# Reading a Binder Interface: The Pvc16 N-Terminal Domain

How can a small helical protein cover a surface that mixes greasy side chains with charged ones? Burying hydrophobic groups is favorable, but burying a charge without a partner is costly. That is the problem posed by this site on the Pvc16 N-terminal domain-containing protein.

Target sequence: MAILKDVGETLKALLQQGISELSADDSITFDSPADIESTTTPKLSVFLYQIVESSYLRNTGSEPVGIDRMRYPPLTLDLHYIFTPYAKNREIELIILEKLMQIFYDSPVLREEMLMGSLKGSGNDEIRIVPDNLTLDDVNKLWERFPNKAFKISPSYILTPVRVPSGRPPVRISRVMEKDIDLYRMGKK

Starting 67-residue minibinder: SSAIDEAERAAREFMRDAMRAFAEHVRENGGDDEEDARLFLELFSLHNRMWSAIDQLRREEARRRRS

The predicted pose of the binder on its target:
């Protein structure tokens, strides 16, 4: 199961398609700004820096599957990203950011046909791209995590909701098969 | 409505122009990376407020058409 990886791959595909400066295969990386060196070739860091679980949907409980089984609810996540451009000069970096902001403004919802890989058929029909207004204090705290790196202009967006299906089988409501329960795990791969 | 469509178009043009002016300012003046990041956060916040306002107008228009 590669839900989180394929969210990143979906973002990469969307941005590469719309930003000609990032058309090279290795122009978009998921590495932290802490691990990126200056370059003359344009690059973009798409960095997932925080994952927040929502327990909102837990109030709906398990879902029926057929007449004698119940499905565990999915793990629902908000994925917090920062987007940091690297190029030979600041003008090119800001051009990349302008294009990125316009792409997300124009496509604020990733619909099923855009979703790549394991996201298809996973219960993820739509994932919203929501801008995140970090305060200066938030930015300072985040960049403290990148020792010896000066601040770079890095807009933040939240991808929400991202559903990770339970890895547990539906539970038989008339009888519990104890060995089958022990073999399953929460919906991660 | 054509009025909401025009407002959205104007917002896109404003943000495009604002980002271009910010980029030129940074290029011409050279930058304290931290201060330029601070100024960008202000601009990004404005962009996001404009986005939210247009979205609210769209939702209200849809609600009115249902009645």
């Amino acid at each position: 199961m590669a839900i989180l990886k394929d969210v990143g791959e979906t973002l990469k595909a969307l941005l590469q398609q719309g930003i000609s400066e990032l058309s090279a295969d290795d122009s978009i990386t998921f590495d932290s700004p802490a691990d990126i060196e200056s370059t003359t070739t344009p690059k973009l860091s798409v960095f997932l820096y925080q994952i927040v679980e929502s327990s909102y949907l837990r109030n709906t409980g398990s879902e029926p599957v057929g007449i004698d089984r119940m499905r565990y609810p999915p793990l629902t996540l908000d994925l917090h990203y920062i987007f940091t451009p690297y190029a030979k000069n600041r003008e090119i970096e800001l051009i990349i950011l302008e294009k990125l902001m316009q792409i997300f403004y124009d496509s604020p919802v990733l619909r099923e046909e855009m979703l790549m890989g394991s996201l298809k058929g996973s219960g993820n029909d739509e994932i919203r791209i929501v801008p995140d207004n970090l305060t200066l204090d938030d930015v300072n705290k985040l960049w403290e995590r990148f020792p010896n790196k000066a601040f770079k202009i890095s807009p933040s967006y939240i991808l929400t909701p991202v559903r990770v299906p339970s890895g547990r089988p539906p539970v038989r409501i008339s009888r519990v098969m104890e060995k089958d329960i022990d073999l399953y795990r929460m919906g991660k791969k | 409505s054509s009025a909401i469509d025009e407002a959205e178009r104007a917002a896109r043009e404003f943000m495009r122009d604002a980002m271009r002016a910010f980029a030129e300012h940074v290029r011409e003046n050279g930058g304290d990376d931290e201060e330029d990041a601070r100024l960008f956060l202000e601009l990004f916040s404005l962009h996001n407020r404009m986005w939210s306002a247009i979205d609210q107008l769209r939702r209200e228009e849809a609600r009115r058409r249902r009645s």

All structures and outcomes here are computed predictions, untested by experiment.

Binder helix 1 lies along the target helix running from R90 to D106. Binder helix 2 also reaches the target's loops around P131 and P155 and the helix bearing L136 and V139. Each variant makes substitutions in the binder and is compared with the parent, the best design so far.

## R12Y

Is the R12Y variant a weaker or stronger partner for the target?

Result: Weaker, the prediction suggests. In helix 1, R12 rests against target Y105 and forms a salt bridge with target D106. The variant cannot be placed reliably, perhaps because tyrosine lacks the positive charge for that pairing. The starting design remains the parent.

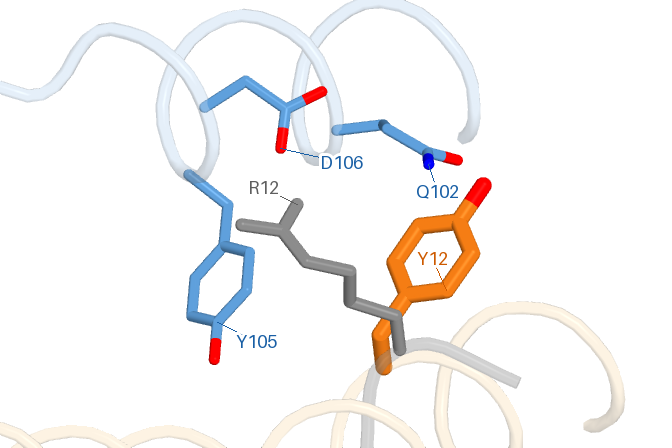
R12Y laid onto the parent's pose near target Q102, Y105 and D106, with the old side chain gray, the new one orange and target residues blue. Each close-up shows one of several predicted models, with close polar atoms joined by dashes; the text follows the consensus of the predictions, so the two can differ.

## E34D

What's E34D likely to do to binding?

Result: Diminish it, by prediction, so the parent stays. E34, in helix 2, only grazes target N140, and aspartate keeps its charge, yet the variant's position becomes uncertain. So faint a contact does not explain the loss.

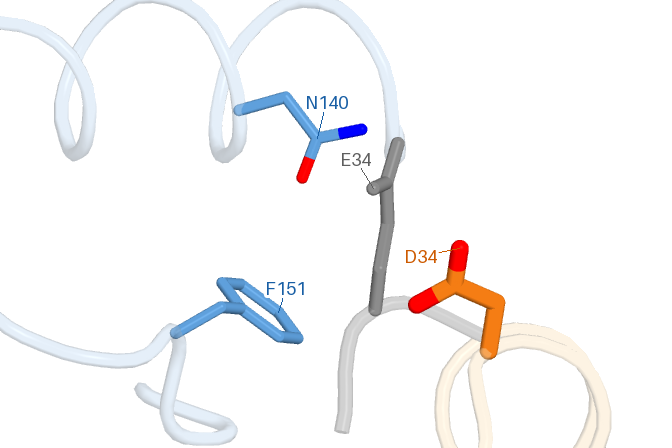
E34D beside target N140 and F151.

## R16F

Can the R16F variant out-bind the parent?

Result: No, it is predicted to fall short and is dropped. R16, in helix 1, brushes target E98 and Q102. With phenylalanine, no dependable binding arrangement emerges. A nonpolar ring may suit these polar neighbors poorly.

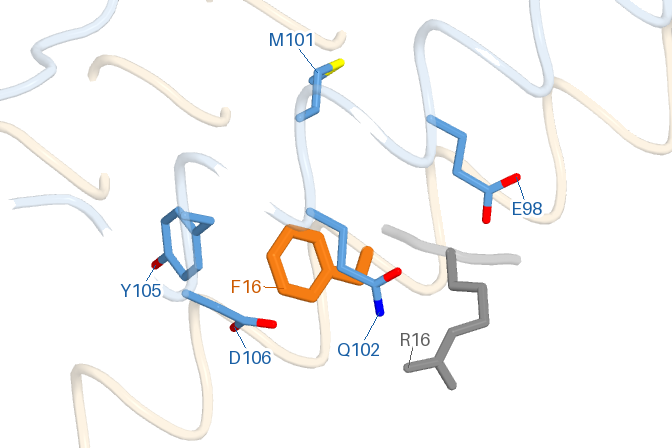
R16F near target E98, M101, Q102, Y105 and D106.

## A23N, R38L and F44M

Is this variant a weaker or stronger partner?

Result: Much weaker, as modelled, and the parent stays. In helix 1, A23 skims target L94. In helix 2, R38 leans on target L136, while F44 nestles among target M101, P131, P155 and Y157. The variant has no trustworthy placement. Losing that well-surrounded ring is a plausible cause, but the substitutions cannot be judged separately.

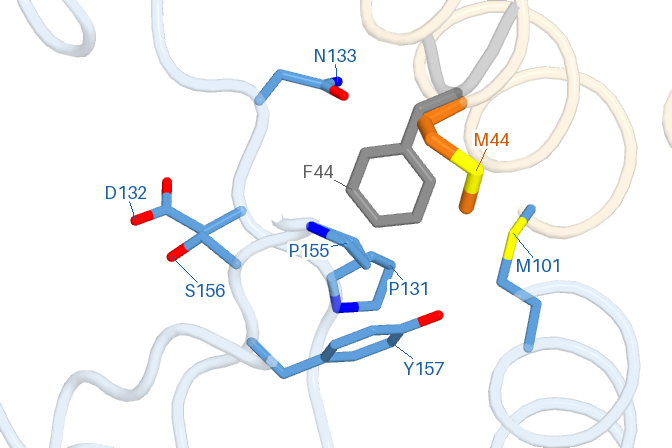
F44M laid onto the parent's pose near target M101, P131, P155 and Y157.

## A23M, L41F and W51L

What are these substitutions likely to do to binding?

Result: Diminish it sharply, in the prediction, so none is kept. Besides enlarging A23, they alter helix 2, where L41 meets target L136 and V139, and W51 spreads across target F104, Y105, P108, P131 and Y157. The new contacts are uncertain. Phenylalanine may crowd its site and leucine may underfill the tryptophan's, though neither is tested alone.

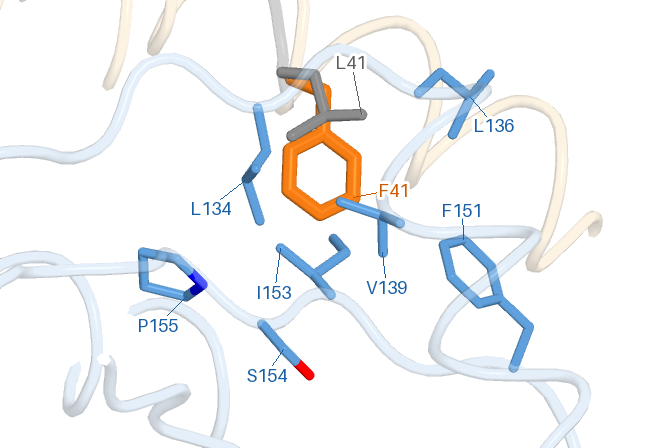
L41F near target L134, L136, V139 and F151.

## L41E

Can the L41E variant out-bind the parent?

Result: No, its computed binding is weaker, and the parent stays. Glutamate replaces the leucine lying against target L136 and V139, and the complex is no longer modelled with confidence. These hydrocarbon neighbors offer a charge no partner, which probably explains the loss.

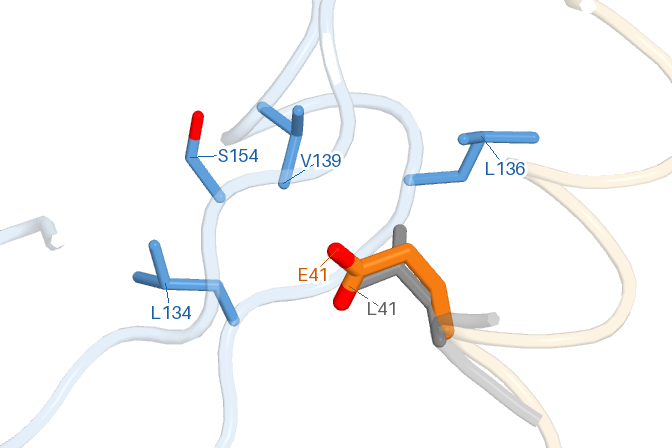
L41E near target L134, L136, V139 and S154.

## E8S, N48P and W51P

Is this variant a weaker or stronger partner?

Result: Weaker, by prediction, so it is set aside. E8, in helix 1, touches target Y105. N48, in helix 2, touches target P131 and hydrogen-bonds to target N133. The variant finds no convincing position. It loses the W51 ring, and its prolines, which lack backbone NH groups, may distort helix 2. Individual effects remain unresolved.

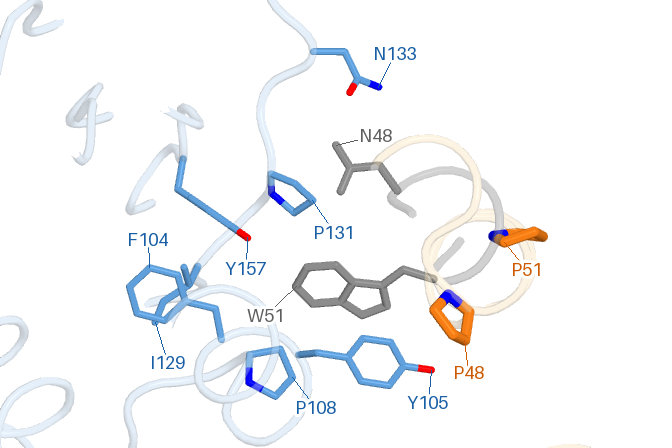
W51P and N48P laid onto the parent's pose near target F104, Y105, P131 and N133.

## N48Y

What's N48Y likely to do to binding?

Result: Little or nothing, as modelled, so the parent stays. Y48 still touches target N133 but gives up the hydrogen bond and the contact with target P131. Binder S45 and H47, respectively, take over those roles. Elsewhere, binder R12 trades its salt bridge for a hydrogen bond to the backbone of target Y105, and some hydrophobic packing is lost. Gains and losses seem to cancel.

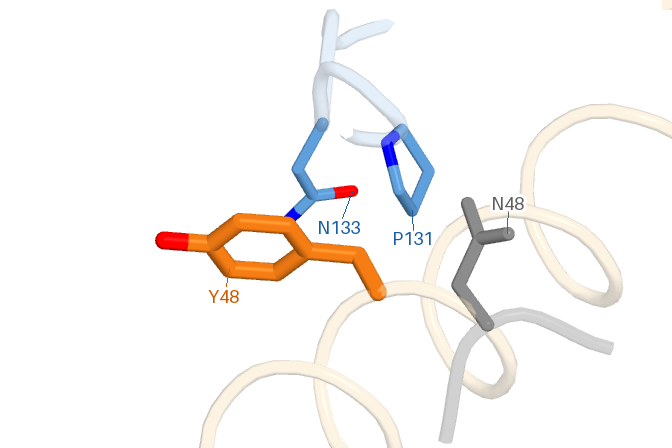
N48Y beside target P131 and N133.

## D33E, R38L and L41R

Can this variant out-bind the parent?

Result: No, it is expected to fall short and is discarded. In helix 2, D33 forms a salt bridge with target R90, while R38 and L41 both touch target L136. The variant's placement is unreliable. A charge at position 41 is again a suspect, although the other substitutions may contribute.

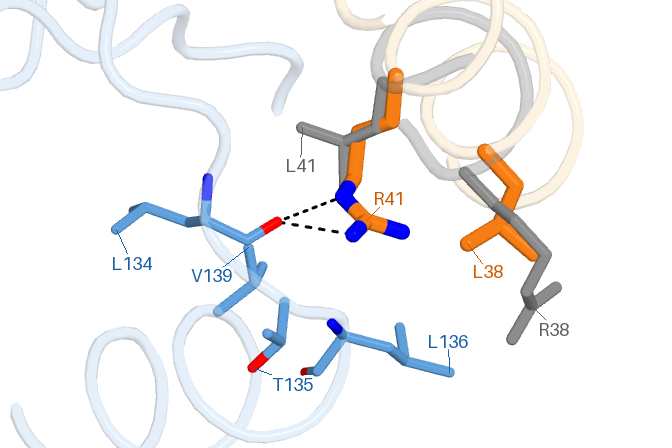
L41R and R38L near target L134, T135, L136 and V139.

## E8S, A23I and D36F

Is this variant a weaker or stronger partner?

Result: Apparently neither, with predicted binding about level, so the parent stays. S8 hydrogen-bonds to target Y105 where E8 rested against it. I23 reaches target E91, L94 and I95. In helix 2, F36 touches target R90 and I153 but forfeits the salt bridge between D36 and R90. A tie can conceal opposing effects.

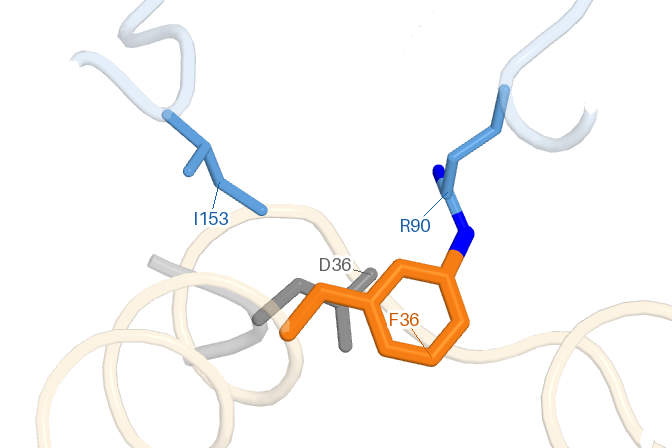
D36F beside target R90 and I153.

## A23I

What's A23I alone likely to do to binding?

Result: Enhance it greatly, by prediction, and this variant becomes the parent. Where alanine hardly reached target L94, isoleucine fits against L94, I95 and target E91, although binder F22 loses touch with target I153. The larger hydrophobic group probably fills spare room between the helices. This also implies that E8S and D36F, taken together, offset its benefit in the previous variant.

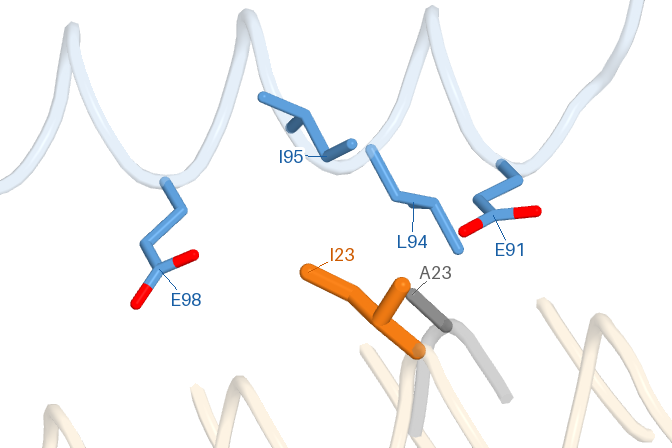
A23I near target E91, L94, I95 and E98.

## F22L, A37L and F44W

Can this variant out-bind the new parent?

Result: No, it falls short in the prediction, and the A23I parent stays. In helix 1, L22 keeps the contact with target L94. In helix 2, L37 adds target I153 to alanine's contact with target F151, and W44 keeps the phenylalanine's neighbors. Nearby, binder F40, H47 and N48 lose packing while helix 1 gains some. The contacts single out no cause.

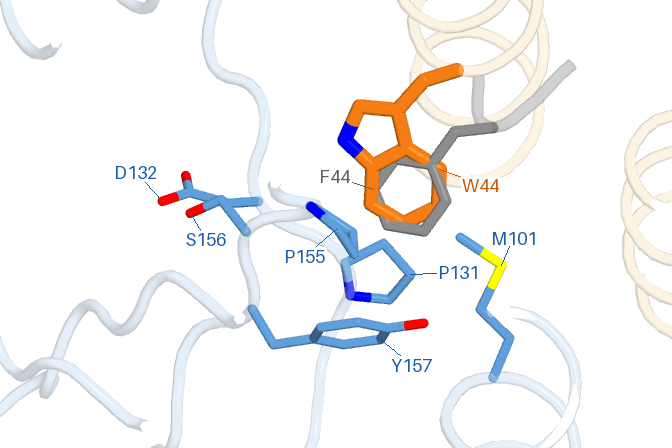
F44W near target M101, P131, P155 and Y157.

## N48R

Is the N48R variant a weaker or stronger partner?

Result: Stronger, as computed, and it becomes the parent. R48 loses the hydrogen bond to target N133 but lies along target P131, D132 and N133. Helix 1 gains contacts, while binder F40 and W51 shed some. A long, flexible side chain may follow this loop better than asparagine or tyrosine. Its charge could also suit D132, though no salt bridge appears.

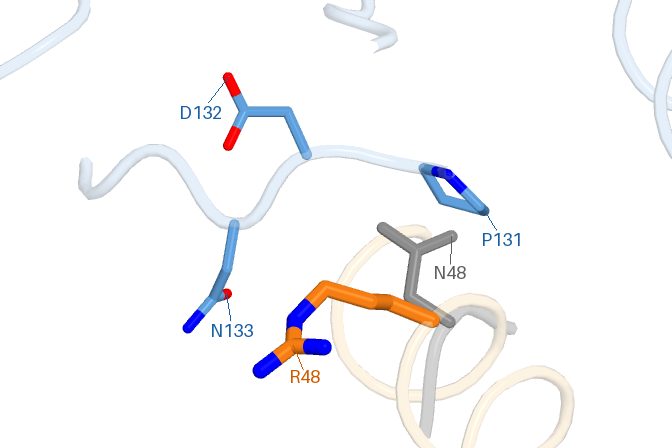
N48R beside target P131, D132 and N133.

## F14W

What's F14W likely to do to binding?

Result: Enhance it, the prediction indicates, so W14 joins I23 and R48 in the parent. Neither ring at this helix 1 position makes lasting contact with the target, so the interface does not explain the gain. Tryptophan might steady the binder's own fold.

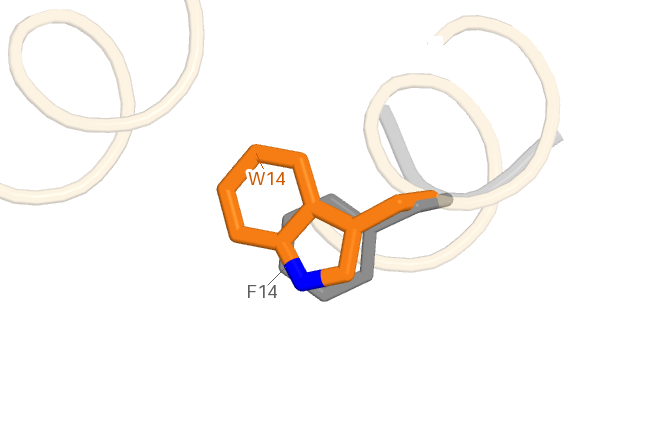
F14W, with no target residue close enough to be drawn.

## F44W

Can F44W alone out-bind the parent?

Result: No, it is predicted to fall far short and is dropped. W44 retains the contacts with target M101, P131, P155 and Y157 and even adds a hydrogen bond to the backbone of target D132. These contacts do not explain the drop, though the larger ring may fit awkwardly. It may also have hurt the earlier variant containing F44W.

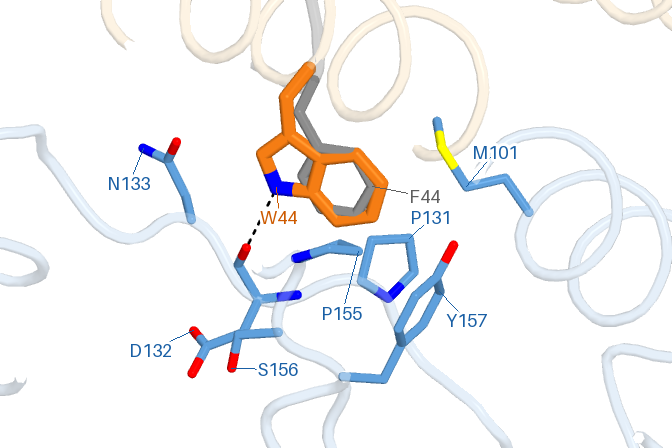
F44W near target M101, P131, D132, P155 and Y157.

## F22L, I23A and A37L

Is this variant a weaker or stronger partner?

Result: Stronger, by prediction, and all three substitutions are kept. L22 holds target L94 but gives up target I153, which F22 touches in this parent. A23 meets target E91 and L94, losing I95. L37 extends from target F151 to L136 and V139, and binder M19 gains target L94 and L97. Binder R20 loses its salt bridge with target E98. Repacking may make isoleucine unnecessary at position 23, but no single substitution can take the credit.

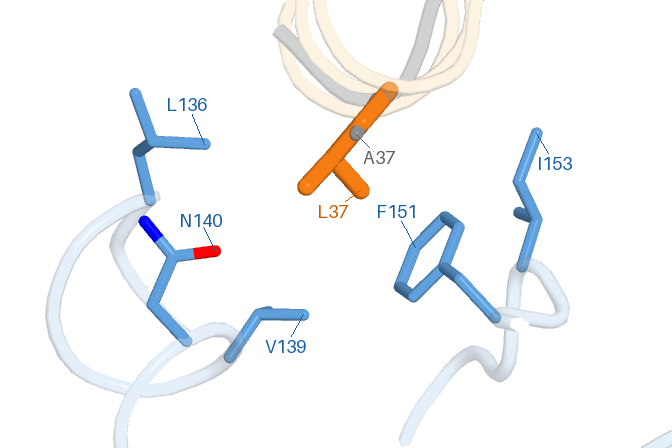
A37L near target L136, V139, N140, F151 and I153.

## The final design

The best design overall carries F14W, F22L, A37L and N48R, with position 23 back to alanine. Its interface is modelled confidently, and its predicted binding is far better than the starting design's.

Final sequence: SSAIDEAERAAREWMRDAMRALAEHVRENGGDDEEDLRLFLELFSLHRRMWSAIDQLRREEARRRRS

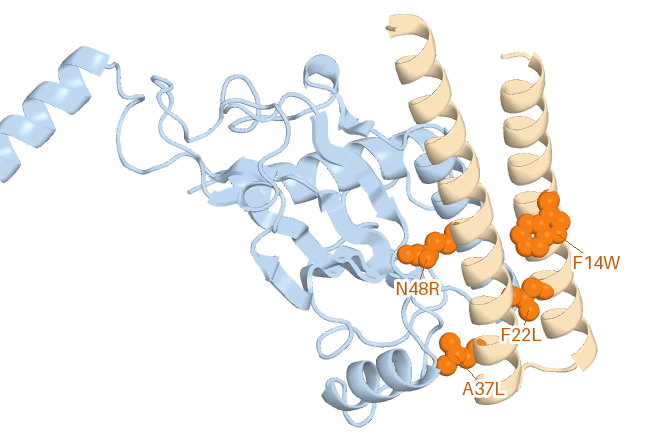
The final complex, with the target pale blue, the binder pale orange and side chains that differ from the start as orange spheres.

## What this target wants

The predictions favor a hydrophobic center. Binder M19 and F40 cover target M101, and W51 spans the patch around target Y105. Phenylalanine is preferred at binder position 44, and leucine at 41, facing target L136 and V139. Position 23 depends on context: isoleucine helps in the starting design, while alanine works alongside L22 and L37.

At the edges, the predictions favor complementary charges. Binder R12 pairs with target D106, R27 with target E91, and D33 and D36 with target R90. Arginine also suits binder position 48, where it ends up hydrogen-bonded to the backbone of target P131. Away from the interface, tryptophan is favored at 14.

The predictions argue against tyrosine at 12, phenylalanine at 16, aspartate at 34, a charge at 41 and tryptophan at 44. Replacing W51 or putting prolines into helix 2 also looks risky, though both are tested only in combinations.